A tryptophan, flanked by leucine and phenylalanine on a strand near the N terminus, marked the site on the target, a VOC family protein from Chloroflexota.

Target sequence: MHTGMLWFDNDPRTTLSIKIQKAMDFYNKKFGRIPDLCLVHPSMLDSGQRQVELGKLVIRPYKPVMPGHLWIGVEDQK

Starting antibody Fv: VH: QVQLVQSGAEVKKPGSSVKVSCKASGYTFTDDLISWVRQAPGQGLEWIGGIQPKWGVINYNAKFQGRVTITVDKSTTTAYMELSSLRSEDTAVYFCARSTGDGMPAALDVWGQGTTVTVSS VL: DIQMTQSPSSLSASVGDRVTITCKASQSGTYDVAWYQQKPGKAPKFLIYATSERASGVPDRFSGSGSGTDFTLTISSLQPEDFATYFCQQVLVYRWTFGQGTKLEIK

In silico complex, binder last:
Amino acid sequence: MHTGMLWFDNDPRTTLSIKIQKAMDFYNKKFGRIPDLCLVHPSMLDSGQRQVELGKLVIRPYKPVMPGHLWIGVEDQK
Amino acid sequence: QVQLVQSGAEVKKPGSSVKVSCKASGYTFTDDLISWVRQAPGQGLEWIGGIQPKWGVINYNAKFQGRVTITVDKSTTTAYMELSSLRSEDTAVYFCARSTGDGMPAALDVWGQGTTVTVSS
Amino acid sequence: DIQMTQSPSSLSASVGDRVTITCKASQSGTYDVAWYQQKPGKAPKFLIYATSERASGVPDRFSGSGSGTDFTLTISSLQPEDFATYFCQQVLVYRWTFGQGTKLEIK
Repeated sequence: MHTGMLWFDNDPRTTLSIKIQKAMDFYNKKFGRIPDLCLVHPSMLDSGQRQVELGKLVIRPYKPVMPGHLWIGVEDQK
Repeated sequence: QVQLVQSGAEVKKPGSSVKVSCKASGYTFTDDLISWVRQAPGQGLEWIGGIQPKWGVINYNAKFQGRVTITVDKSTTTAYMELSSLRSEDTAVYFCARSTGDGMPAALDVWGQGTTVTVSS
Repeated sequence: DIQMTQSPSSLSASVGDRVTITCKASQSGTYDVAWYQQKPGKAPKFLIYATSERASGVPDRFSGSGSGTDFTLTISSLQPEDFATYFCQQVLVYRWTFGQGTKLEIK
């Protein structure tokens, strides 16, 4: 995790994938880059999921991200 | 209108505790994170910690870990911050602040008016 | 933790001037830099988020920019109500780190 932003969306009427797509769209429009990593609290994923994919984006559990938030960004590259 | 209204000024002796309240109105209290931030006289802003009221998940700044307790009362839509073992350097204005709303990058968009805490012998 | 260093720590300017305040992060890694305005005896007022987005009701003379470790707040034509202290803020995974502030005074 290197370059990204913390995003808040706790709207109960939308799914996690819709929330992530909104954050991706904002990130891309604002910063001119398509994000490849999203971090969410483990409670936002189904039990036993270690990683989920949404197209090219990797969605990964990360306890320091509080529920209702997600981190969206690009992972460090060499 | 979204508002955060804090309790009044406090004068405390070293070694005692203070508990500051932050009454929220104009939004669904459990939806947004509440943070506590302080500002010593003539100084900048220092984040103390925050709580997500829905789940009671708390993050503290390590500097305050062991001395600070952040809680909420959902029935009164009120957040609390208690700081114990007070020292003179804890003299500051203490603010509560709400995170930005749904579908936005996180920031502190609504602030309480501040509570002055003075620690003196 | 990421440290945010603002410069200058203070400056004097006249109504109508263009001013620029900078904020430098100790590490690169976020575009979620916010800016706040604070007048004496008042709470900080939310001004800019996500580096360059104005909060609701903020005049367009305020603009933010930056990337990597270097971020700026620009006021294109100072008004009397703009004399205040300005703070930058970076958020990294529920770690809210503020710059030390820049005091903008009337010349």

Numbering ran sequentially along each chain. All structures were modelled, and each substitution's effect was inferred from the predicted interface rather than measured. The starting antibody, the first working design, could not be placed reliably on the target.

## Trial 1

Heavy-chain Q52R, in CDR-H2, was predicted to be harmful. It added length and positive charge, but neither version docked convincingly, so no contact explained the loss.

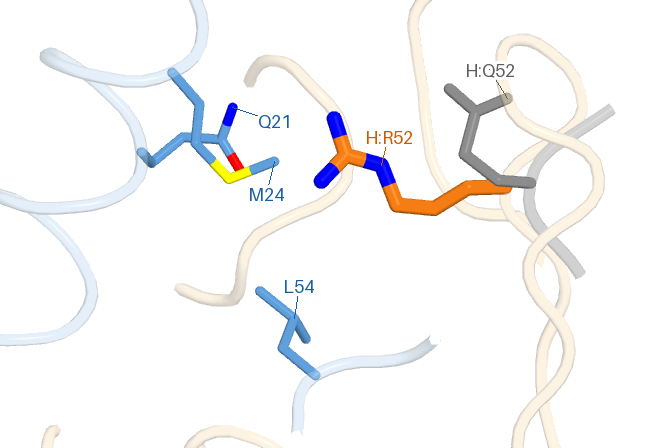
Heavy-chain Q52R, old side chain gray and new orange, with target Q21, M24 and L54 in blue and the old binder laid onto the new pose. Dashes in these pictures mark polar contacts in a single prediction; a bond that most other predictions lack is treated as absent in the text.

## Trial 2

Heavy-chain G103R, in CDR-H3, gave a poorer predicted binder. Losing glycine may have restricted the loop's backbone, although both poses were uncertain.

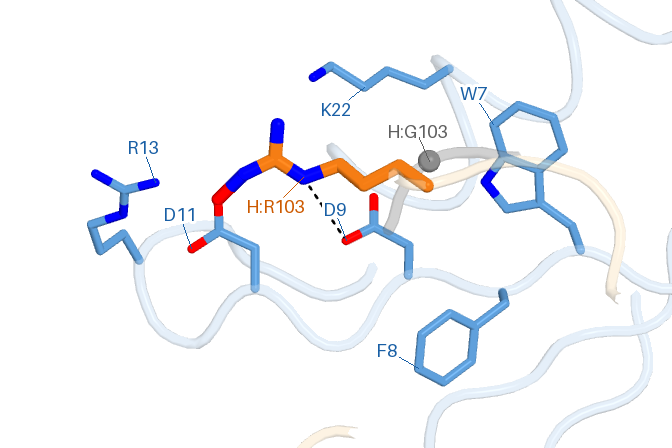
Heavy-chain G103R with target W7, F8, D9 and D11.

## Trial 3

Heavy-chain W55Y + light-chain G29N + light-chain V93L left predicted binding about the same. These changes in CDR-H2, CDR-L1 and CDR-L3 did not settle the pose and were dropped.

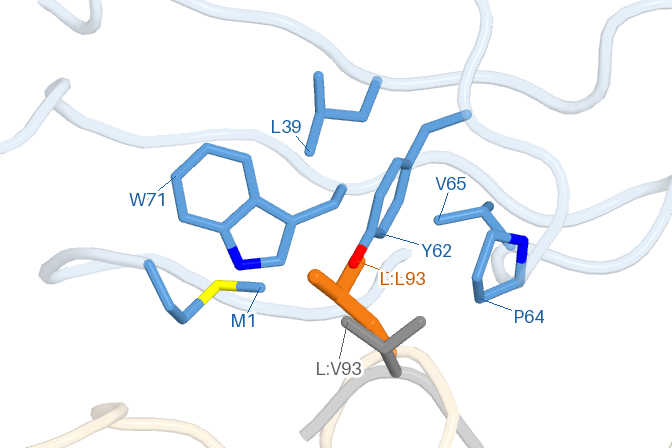
Light-chain V93L with target Y62, P64, V65 and W71.

## Trial 4

With light-chain E53F, predicted binding was weaker. An aromatic ring replaced a CDR-L2 carboxylate, but there were no dependable contacts to compare.

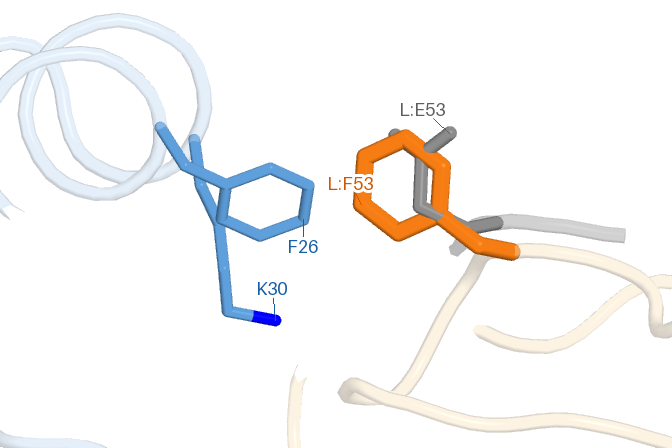
Light-chain E53F with target F26 and K30.

## Trial 5

Light-chain Y94T, in CDR-L3, was predicted to be harmless. Placement was uncertain with or without the ring, and the start remained the working design.

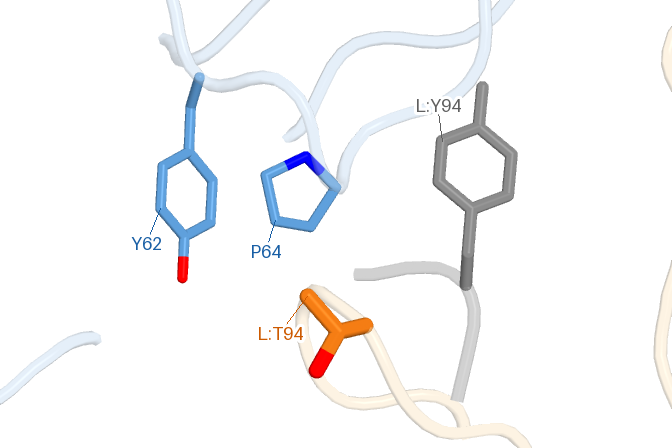
Light-chain Y94T with target Y62 and P64, the old binder laid onto the new pose.

## Trial 6

Light-chain Y31E, in CDR-L1, was a predicted gain and entered the working design. A well-defined pose appeared. The glutamate formed a salt bridge with target R33 and a hydrogen bond to target Y27, and lay against target T3, Y27 and F31. Its backbone hydrogen-bonded to that of target G4. A carboxylate probably suited this patch because it could engage both the arginine's charge and the tyrosine's hydroxyl.

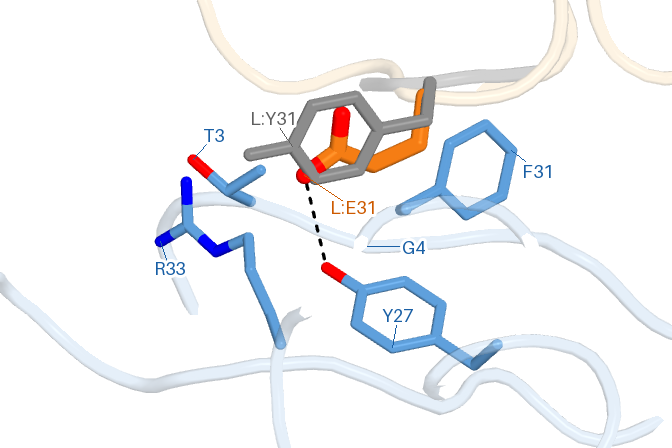
Light-chain Y31E with target T3, G4, Y27, F31 and R33.

## Trial 7

Light-chain S28T made little predicted difference and was not kept. This CDR-L1 serine had grazed target H2, and threonine only brushed target M1 and T3, consistent with a peripheral position.

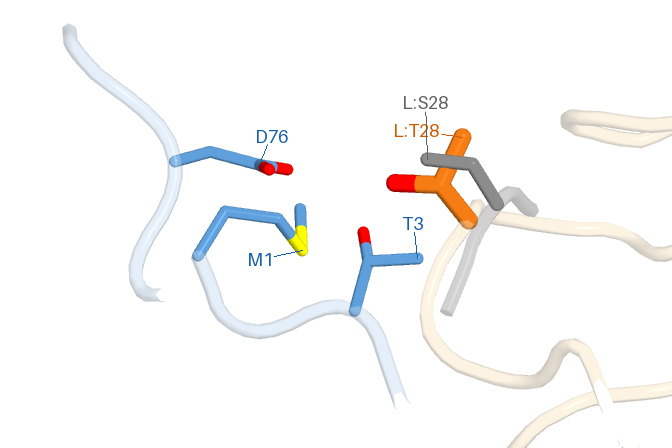
Light-chain S28T with target M1, T3 and D76.

## Trial 8

Heavy-chain M104I, in CDR-H3, was a predicted loss. Methionine had shared a backbone hydrogen bond with target F8, and with isoleucine the pose became unreliable. Either residue could in principle supply that bond, so the contacts left the result unexplained.

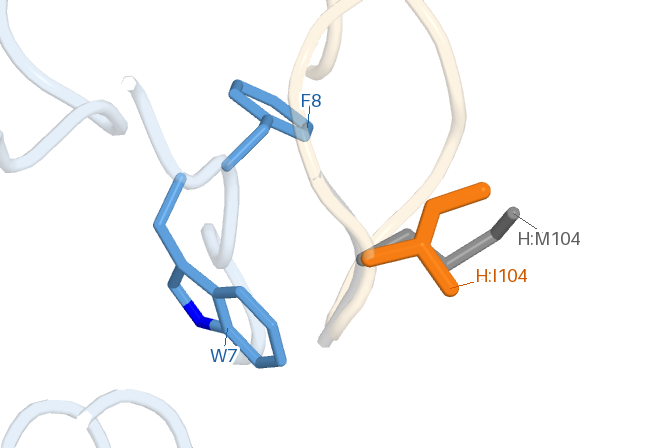
Heavy-chain M104I with target W7 and F8.

## Trial 9

Heavy-chain D102L, also in CDR-H3, weakened predicted binding. Aspartate had rested against target D9, N10 and D11 and hydrogen-bonded to the N10 backbone, whereas leucine kept only the D11 contact. The polar fit apparently outweighed any repulsion from the two target aspartates.

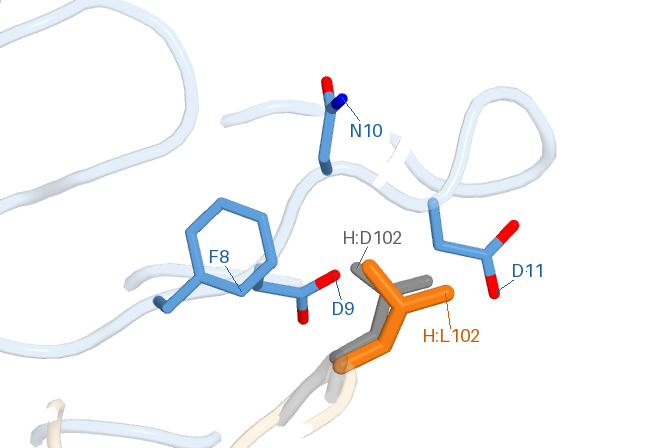
Heavy-chain D102L with target D9, N10 and D11.

## Trial 10

Heavy-chain L33W, in CDR-H1, produced a far poorer predicted binder. Leucine had nestled against target M66 and H69, and the tryptophan variant could not be placed reliably. The indole was probably too large for that space.

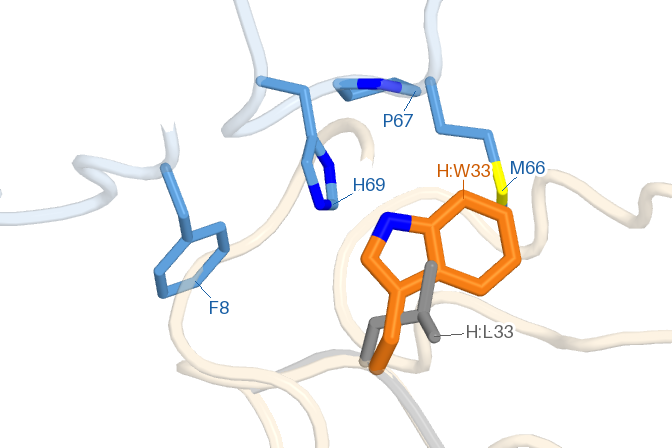
Heavy-chain L33W with target F8, M66 and H69, the variant laid onto the earlier design's pose.

## Trial 11

Heavy-chain Q52L + heavy-chain A106F + light-chain E31V brought a large predicted loss, leaving no trustworthy pose. Heavy-chain Q52 had only skimmed the target, but heavy-chain A106, in CDR-H3, had sat against target L6 and bonded to its backbone. Valine could not reproduce the salt bridge of light-chain E31. Crowding and lost charge pairing were both plausible, though neither was isolated.

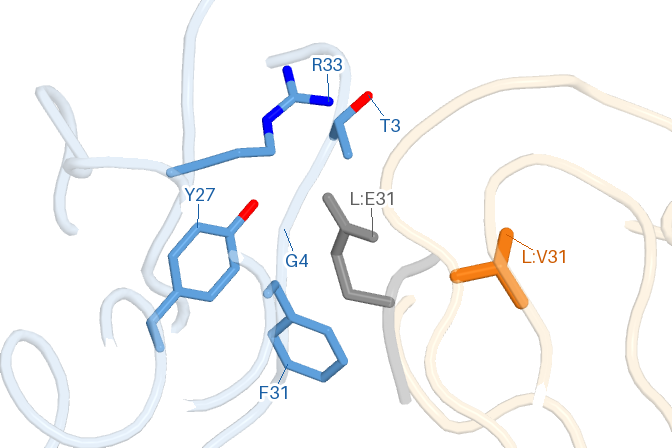
Light-chain E31V with target Y27, F31 and R33, the variant laid onto the earlier design's pose.

## Trial 12

Heavy-chain L33Y + heavy-chain I51E + light-chain S52E was predicted to be harmful, and the pose became uncertain. The leucine had contacted target M66 and H69, the CDR-H2 isoleucine had grazed M66, and the CDR-L2 serine had hydrogen-bonded to target K30. Added bulk or charge near the nonpolar methionine may have hurt, but the effects could not be separated.

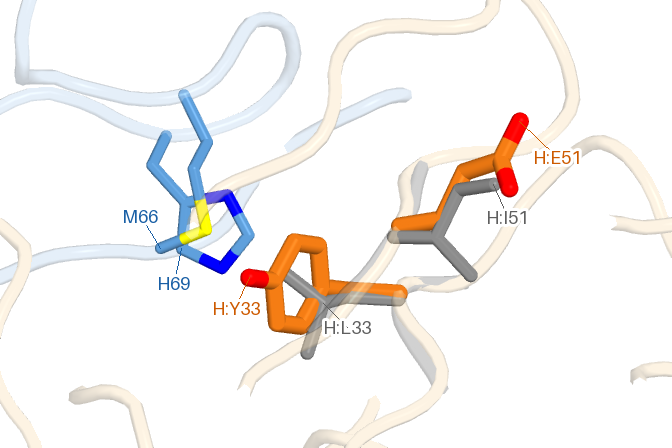
Heavy-chain L33Y + I51E with target M66 and H69.

## Trial 13

Predicted binding was much weaker with heavy-chain A106W + light-chain G29Q + light-chain Y94W. No reliable pose remained. The two light-chain residues had met the target only lightly, while the alanine had lain directly against target L6. Crowding there was one possible cause, but all three residues grew together.

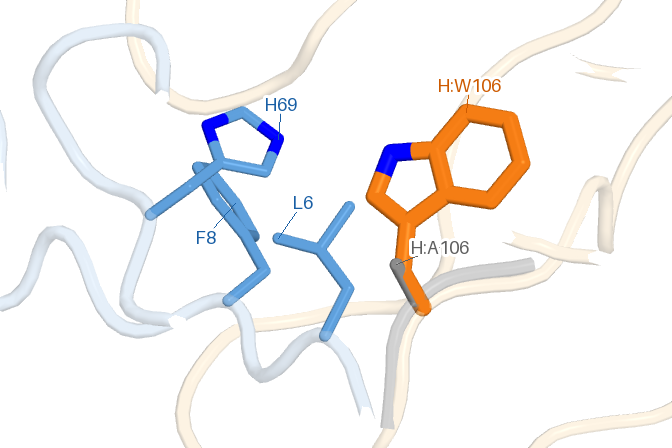
Heavy-chain A106W with target L6, F8 and H69.

## Trial 14

Light-chain L92Y, in CDR-L3, gave a far better predicted binder, which became the working design. Leucine had made no consistent contact. Tyrosine reached target M1 and W71 and hydrogen-bonded to the backbone of target H2, suggesting that both its ring and its polarity suited these strand residues. Nearby, light-chain G29 gained a backbone hydrogen bond with target G4, while light-chain V93 lost contact with target V65.

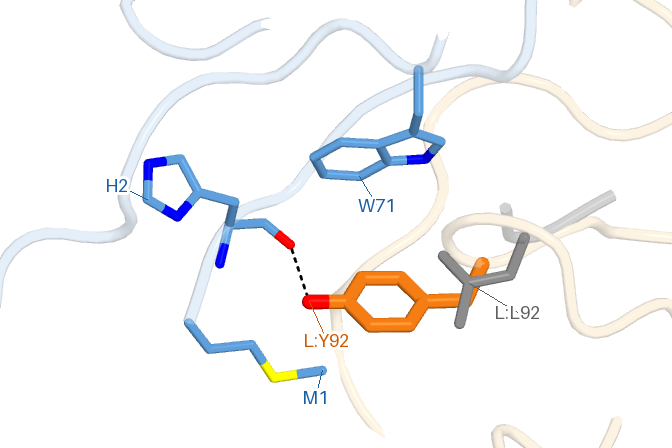
Light-chain L92Y with target M1, H2 and W71.

## Trial 15

Heavy-chain L33V + heavy-chain W55L + light-chain S28M was predicted to be helpful, and all three were carried forward. Valine kept contact with target M66 and H69 but gave up F8. Leucine met target P67 as tryptophan had, and methionine merely brushed target M1. Heavy-chain Q52 and V57 gained contacts with target P67 and H41, respectively, while light-chain Y92 lost its packing against target M1. Smaller side chains may have let CDR-H2 settle closer, but no single substitution could be credited.

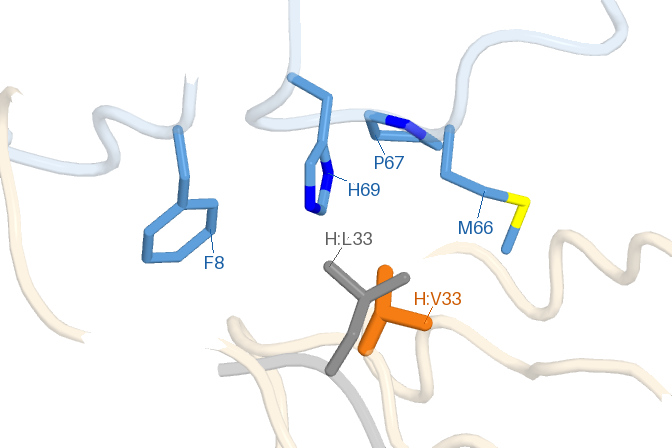
Heavy-chain L33V with target F8, M66, P67 and H69.

## Trial 16

Heavy-chain M104T was predicted to be harmless but was not adopted. The backbone bond with target F8 survived, although heavy-chain D31 lost its hydrogen bond to target N10. Threonine is beta-branched like isoleucine, so branching alone could not explain trial 8.

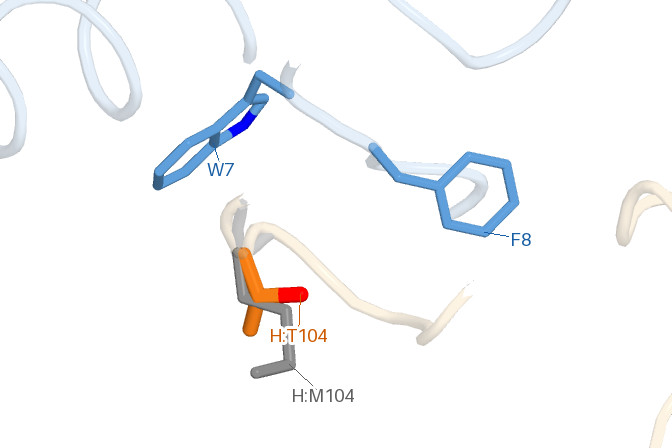
Heavy-chain M104T with target W7 and F8.

## Trial 17

Heavy-chain A106G caused a large predicted loss. Alanine had provided packing and a backbone bond at target L6, whereas glycine left the pose unresolved. The methyl group probably filled a small space and steadied the loop, a reading that also fitted the losses in combinations carrying phenylalanine or tryptophan here.

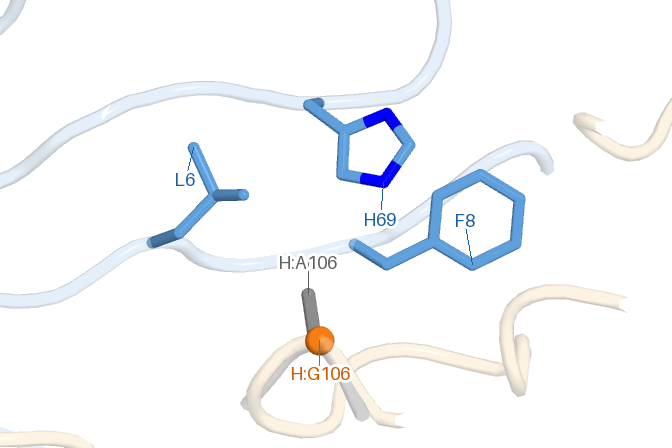
Heavy-chain A106G with target L6, F8 and H69.

## What the predictions favored

The design from trial 15 ranked highest and was a far better predicted binder than the start, with a confidently modelled interface. It carried heavy-chain L33V + W55L and light-chain S28M + Y31E + L92Y.

Final sequence: VH: QVQLVQSGAEVKKPGSSVKVSCKASGYTFTDDVISWVRQAPGQGLEWIGGIQPKLGVINYNAKFQGRVTITVDKSTTTAYMELSSLRSEDTAVYFCARSTGDGMPAALDVWGQGTTVTVSS VL: DIQMTQSPSSLSASVGDRVTITCKASQMGTEDVAWYQQKPGKAPKFLIYATSERASGVPDRFSGSGSGTDFTLTISSLQPEDFATYFCQQVYVYRWTFGQGTKLEIK

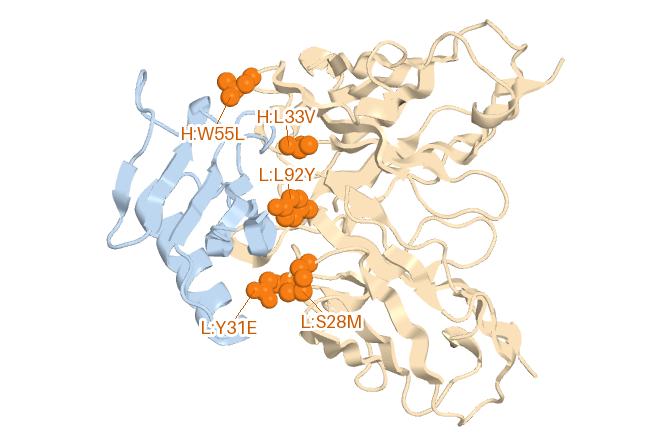
The final complex, target pale blue and binder pale orange, with side chains differing from the start as orange spheres.

The predictions favored a binder that paired its backbone with the target's N-terminal strand: light-chain G29 and E31 with target G4, heavy-chain A106 with target L6, and heavy-chain G103 and M104 with target F8. Nonpolar contacts surrounded these bonds, with heavy-chain P105 against target M5, W7 and F26, and light-chain Y94 against target L6 and the P64–M66 stretch.

The clearest light-chain preferences were glutamate at 31, facing target Y27 and R33, and tyrosine at 92, beside target W71. Light-chain S52 and E53 supplied polar partners for target K30. The heavy chain fared best with a modest aliphatic residue at 33, aspartate at 102, glycine at 103 and alanine at 106.

The predictions disfavored large aromatics at heavy-chain 33, isoleucine at heavy-chain 104, and hydrophobic replacements for heavy-chain D102 or light-chain E53. At heavy-chain 106 they argued against glycine and probably against bulky rings, although those were tested only in combination.